Mutating a minibinder against a Flavobacteriaceae protein

The target is the viral A-type inclusion protein from a Flavobacteriaceae bacterium.

Target sequence: MRILLLFVALSAALSCQQNPKDSEKYAQMERILAVHDEVMPEMGTISGLIGQLEPRFMADSTLVEFGSSVEDLKQANGAMMQWMMDFSEDFSTDEIMGKTQIDEAKQSLLDRYEDSANRLKNQMLGAIDKAQELTKGE

Starting binder: DDREEAVRNIIRLITLGGFGALMRRIRRDSGDEDEDERQRLIQEAFDRIQRAVEELRAAVRRAQQ

All structures and outcomes here are computed predictions rather than measurements, and real binding may differ.

Would you expect mutating the binder's Phe46 to Leu to destabilise the complex?

Prediction: Yes, the complex is likely destabilised. Phe46, on helix 2, rests against target Met43, Met81 and Met84. The smaller Leu no longer reaches Met84, and binder Arg8 and Gln43 also lose contacts. Together these losses may outweigh a new hydrogen bond from binder Gln50 to the target's Met43 backbone.

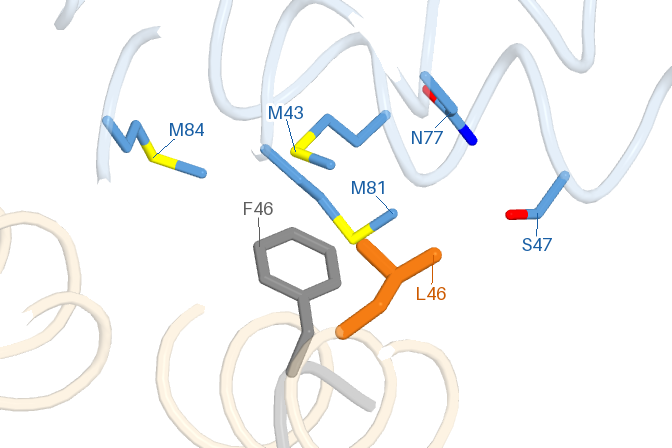
Phe46 to Leu, with the old side chain gray, the new one orange, and target residues including Met43, Met81 and Met84 blue. Here and below, any dashes link polar atoms that lie close in one sampled model; the text goes by what most predictions agree on, which may be fewer bonds.

Does Gly20 to Ser leave the binder's affinity intact?

Prediction: Yes, affinity is about the same. Gly20, on helix 1, only grazes target Ser88. Ser hydrogen-bonds to the backbone of target Met84, but binder Gln43 and Phe46 lose some methionine packing, which may cancel the gain. The starting design remains the incumbent, the best so far.

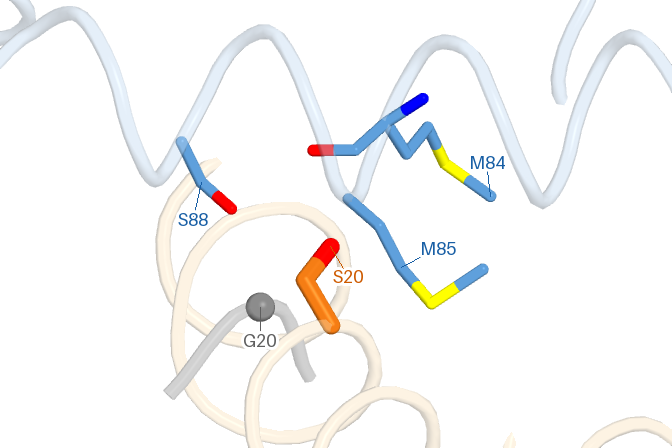
Gly20 to Ser, beside target Met84, Met85 and Ser88.

True or false: the mutant with Arg24 to Tyr and Phe46 to Leu binds less tightly than the incumbent.

Prediction: True, it is expected to bind less tightly. On helix 1, Tyr24 lies against target Met85 and Glu89 but gives up the arginine's hydrogen bonds to Ser88. Binder Leu46 retains only target Met43. Either mutation could contribute.

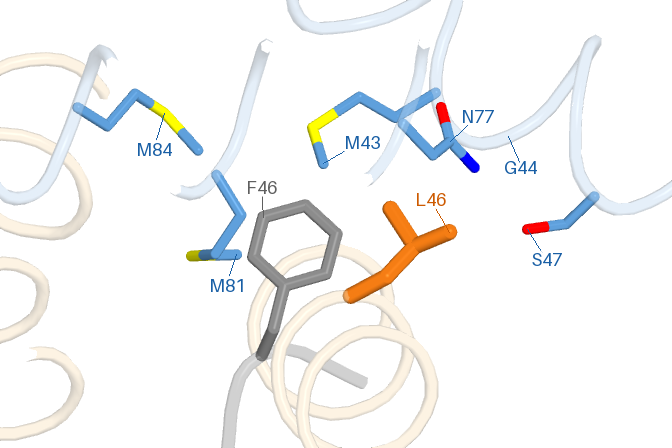
Phe46 to Leu, with target Met43, Met81 and Met84.

How does Gly20 to His change affinity for the target?

Prediction: It probably raises it. His packs against target Ser88 and Glu89, plausibly covering surface that glycine, with no side chain, leaves open. This mutant becomes the incumbent.

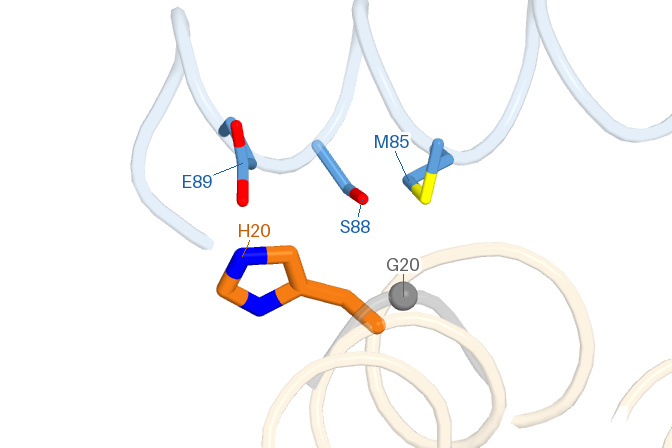
Gly20 to His, near target Met85, Ser88 and Glu89.

Would you expect Asn9 to Ile with Arg12 to His to destabilise the complex?

Prediction: Yes, it is likely destabilised severely. On the incumbent's helix 1, Asn9 touches target Met97, while Arg12 forms salt bridges with target Glu30 and Asp37. The mutant cannot be placed reliably on the target. His, shorter and mostly neutral, would be a poor partner for those acids, though Ile9 may share the blame.

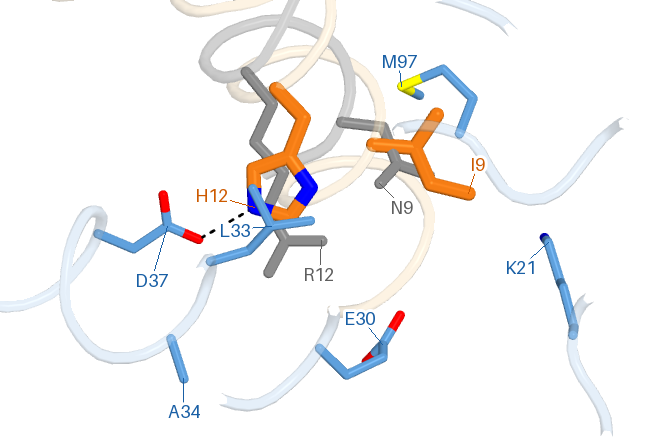
Arg12 to His and Asn9 to Ile, with target Glu30, Leu33, Asp37 and Met97.

Do Glu5 to Asp and Phe46 to Tyr leave the binder's affinity intact?

Prediction: No, modelled affinity drops sharply. Glu5, on helix 1, just brushes target Lys21, and Asp makes no lasting contact. Tyr46 keeps the same methionine partners, while binder Phe19 loses target Met81. A hydroxyl may be unwelcome among methionines, but the contacts do not explain so large a drop.

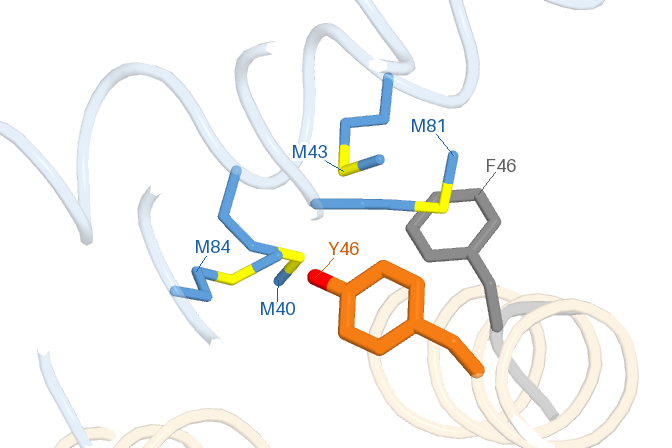
Phe46 to Tyr, among target Met40, Met43, Met81 and Met84.

True or false: the mutant with Arg8 to Asp and Leu16 to Asp binds less tightly than the incumbent.

Prediction: True, predicted binding is far weaker, with no dependable binding position. On helix 1, Arg8 lies against target Asp37, and Leu16 nestles among target His36, Met84, Phe87 and Ile96. The mutations presumably set one negative charge beside another and bury a second in a largely oily site.

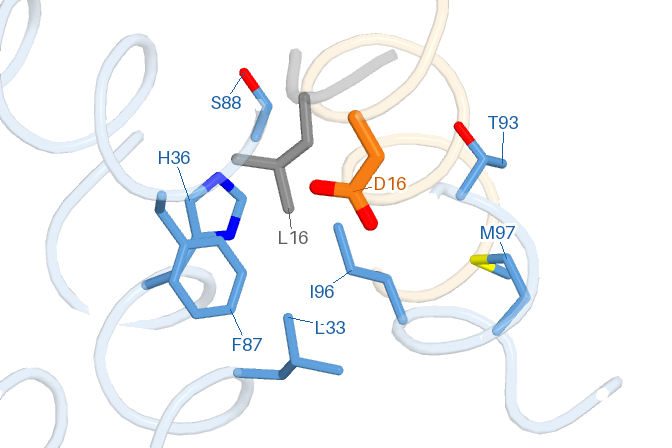
Leu16 to Asp, overlaid on the incumbent's pose, with target His36, Phe87 and Ile96.

How do Gly17 to Thr and Gln50 to Leu change affinity?

Prediction: They probably raise it. Both original residues make only glancing contact. Thr17, on helix 1, now packs against and hydrogen-bonds to target Thr93, while Leu50, on helix 2, gives target Met43 a nonpolar partner. Either could account for the gain, which comes although binder Leu16 and Arg27 lose contacts. Both mutations are carried forward.

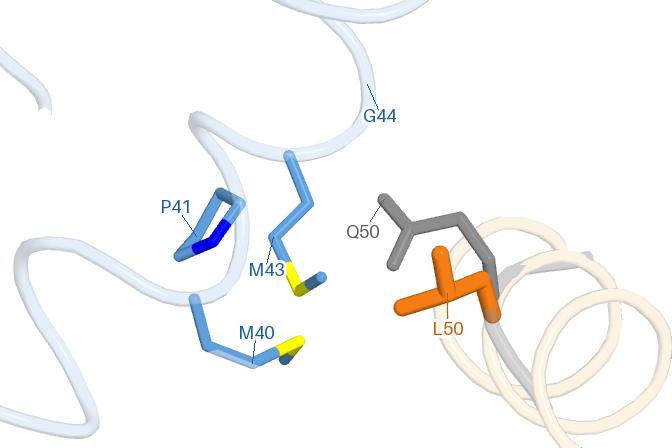
Gln50 to Leu, beside target Met40, Pro41, Met43 and Gly44.

Would you expect Phe19 to Tyr with Arg57 to Trp to destabilise the complex?

Prediction: Yes, it is likely destabilised. On helix 1, Tyr19 keeps target Met81 and Met85 and adds Met84. On helix 2, Trp57 loses the arginine's contact with target Pro41 and finds no steady replacement. The cost may lie there or in bringing a hydroxyl near the methionines.

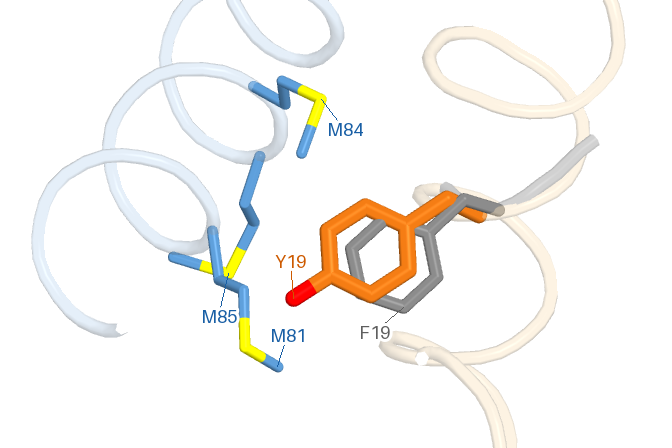
Phe19 to Tyr, with target Met81, Met84 and Met85.

Do Leu13 to Phe and Met23 to Val leave the binder's affinity unchanged?

Prediction: No, computed affinity actually increases. On helix 1, the larger Phe13 keeps target Met97 and also reaches Thr93, while Val23 still meets target Met85. Binder Arg27 regains a salt bridge to target Glu89, though binder Asn9 loses its packing and His20 a hydrogen bond. Broader packing by the ring may help, but neither mutation is tested alone. Both join the incumbent.

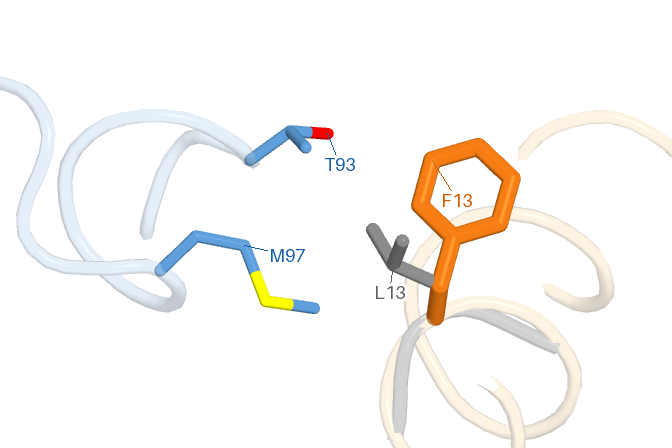
Leu13 to Phe, next to target Thr93 and Met97.

True or false: the mutant with Leu16 to Thr and His20 to Gln binds less tightly than the incumbent.

Prediction: True, it is expected to bind less tightly. Thr16 keeps target Phe87 but loses His36 and Met84, and Gln20 keeps target Ser88 but loses Glu89. Thinner packing at either position is a plausible cause.

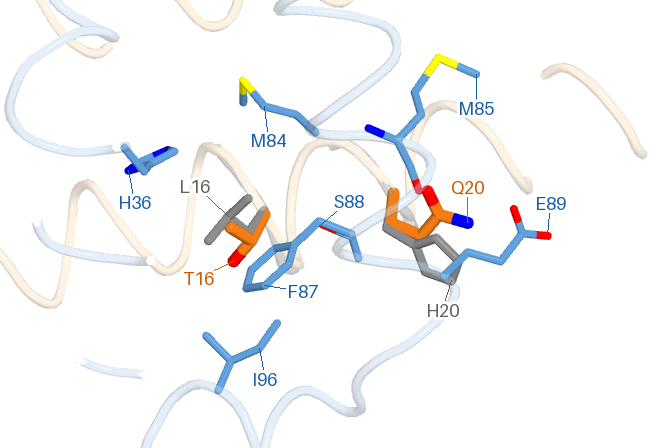
Leu16 to Thr and His20 to Gln, with target His36, Met84, Phe87, Ser88 and Glu89.

How do Phe19 to Gln and Phe46 to His change affinity?

Prediction: They probably lower it greatly, and no trustworthy arrangement of the complex emerges. Between them, the incumbent's phenylalanines cover target Met43, Met81, Met84 and Met85. Polar replacements would likely shed water there with little in return.

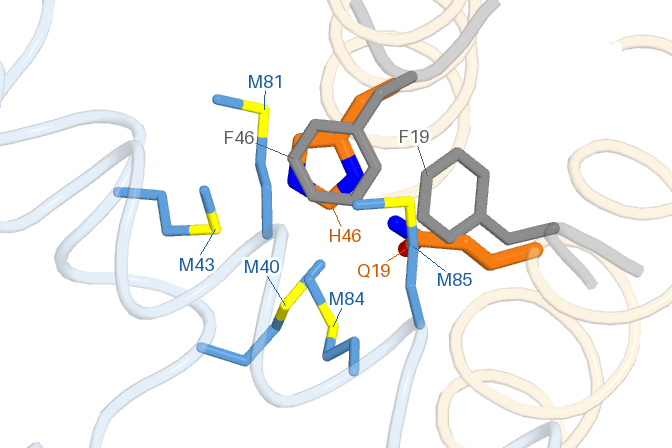
Phe46 to His and Phe19 to Gln, with target Met43, Met81, Met84 and Met85.

Would you expect Thr15 to Ile with Phe46 to Trp to destabilise the complex?

Prediction: Yes, likely by a wide margin, leaving the binder's placement uncertain. Thr15, on helix 1, touches target Met40 and hydrogen-bonds to His36, a bond the Ile side chain cannot make. Trp46 may also be too bulky for its methionine neighbours.

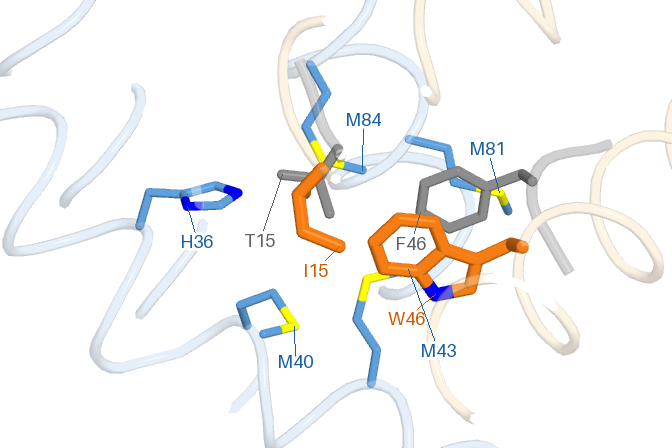
Phe46 to Trp and Thr15 to Ile, with target His36, Met40, Met43, Met81 and Met84.

Do Arg12 to Glu and Gln43 to Leu leave the binder's affinity intact?

Prediction: No, predicted affinity falls steeply, and the mutant has no convincing fit. Glu12 would face target Glu30 and Asp37 with a like charge, probably turning attraction into repulsion. Gln43, on helix 2, touches target Met81 in the incumbent, and the effect of replacing it cannot be separated out.

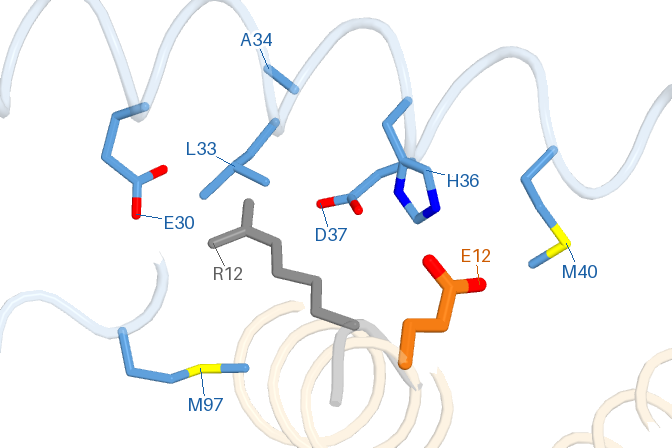
Arg12 to Glu, overlaid on the incumbent's pose, with target Glu30, Leu33 and Asp37.

True or false: the mutant with Val23 to Arg and Glu54 to Met binds less tightly than the incumbent.

Prediction: True, modelled binding is much weaker. Yet Arg23 keeps target Met85 and adds a salt bridge to Glu89, and Met54, on helix 2, meets target Pro41 where Glu only skimmed Gly44. Binder Leu16 loses its backbone hydrogen bond to target Ser88, but that hardly explains the size of the drop.

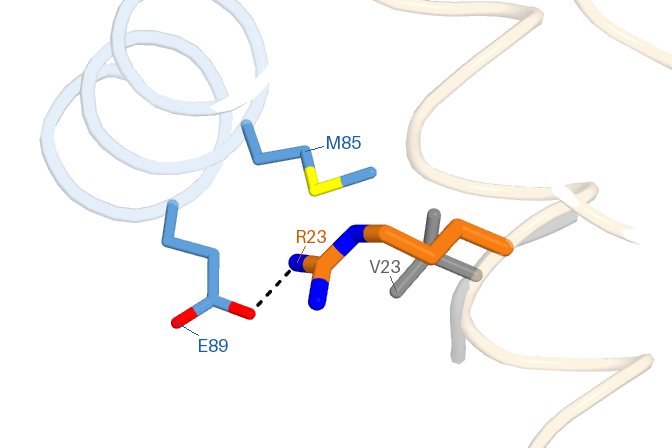
Val23 to Arg, beside target Met85 and Glu89.

How do Leu16 to His and Phe46 to Leu change affinity?

Prediction: They probably lower it substantially. Both positions lose target Met84, although His16 picks up target Leu33. Among other shifts, binder Thr15 loses its hydrogen bond to target His36, and binder Arg27 its salt bridge. A polar ring at position 16 may unsettle a site that suits leucine.

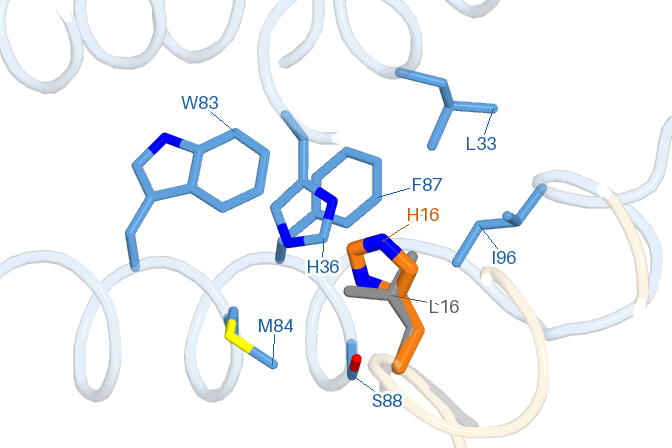
Leu16 to His, among target Leu33, His36, Met84 and Phe87.

Would you expect Arg12 to Tyr to destabilise the complex?

Prediction: Yes, it is likely destabilised greatly, with no reliable docking. Tyr offers bulk but no positive charge for target Glu30 and Asp37. As a lone mutation, it is the clearest sign that the arginine's salt bridges matter.

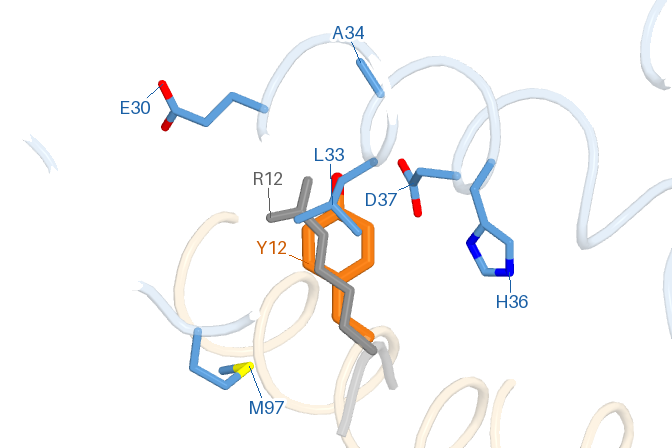
Arg12 to Tyr, near target Glu30, Leu33 and Asp37.

Do His20 to Pro and Phe46 to Leu leave the binder's affinity unchanged?

Prediction: No, expected affinity actually increases. Pro20 keeps target Ser88 and trades Glu89 for Met85, while Leu46 touches only target Met43. Nearby, binder Leu16, Phe19 and Arg24 gain target Ile96, Met84 and Met85 respectively, though other contacts lapse, including binder Arg27's salt bridge. Proline often bends a helix, and Leu46 alone fares worse in the starting design, so a resettled helix 1 may be accommodating it here. Both mutations are kept.

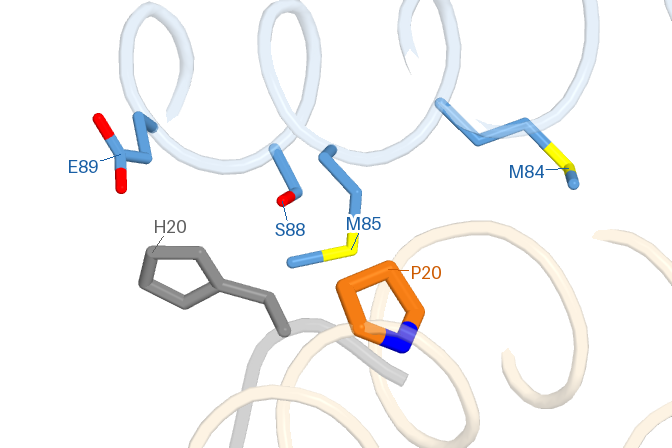
His20 to Pro, with target Met84, Met85, Ser88 and Glu89.

This last mutant is the best overall and is predicted to bind far better than the start. It carries Leu13 to Phe, Gly17 to Thr, Gly20 to Pro, Met23 to Val, Phe46 to Leu and Gln50 to Leu.

Final binder: DDREEAVRNIIRFITLTGFPALVRRIRRDSGDEDEDERQRLIQEALDRILRAVEELRAAVRRAQQ

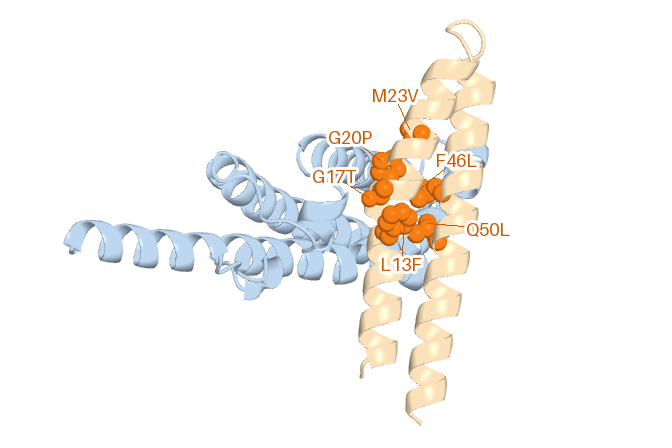
The final complex, with the target pale blue, the binder pale orange and side chains that differ from the start as orange spheres.

Against this target, the predictions favor nonpolar packing over its methionines, supported by well-placed polar contacts. On binder helix 1, they favor Arg12 to pair with target Glu30 and Asp37, and Leu16 to fill the site among target His36, Met84, Phe87 and Ile96. The best design also uses Thr15, Thr17 and Arg24 to hydrogen-bond to target His36, Thr93 and Ser88 respectively.

Hydrophobic binder residues cover the methionines: Phe13, Phe19, Pro20 and Val23 on helix 1, and Ile42, Leu46, Leu50 and Val53 on helix 2. Position 20 appears to reward a side chain that packs, and position 46 takes Phe or, in the right setting, Leu. Most of these preferences rest on paired mutations, so individual credit is uncertain.

The predictions argue most clearly against removing the binder's positive charge at position 12. They also disfavor mutants with polar side chains at 16 or 19, or with Tyr, His or Trp at 46, and they give no assurance that an extra hydrogen bond or salt bridge improves a design.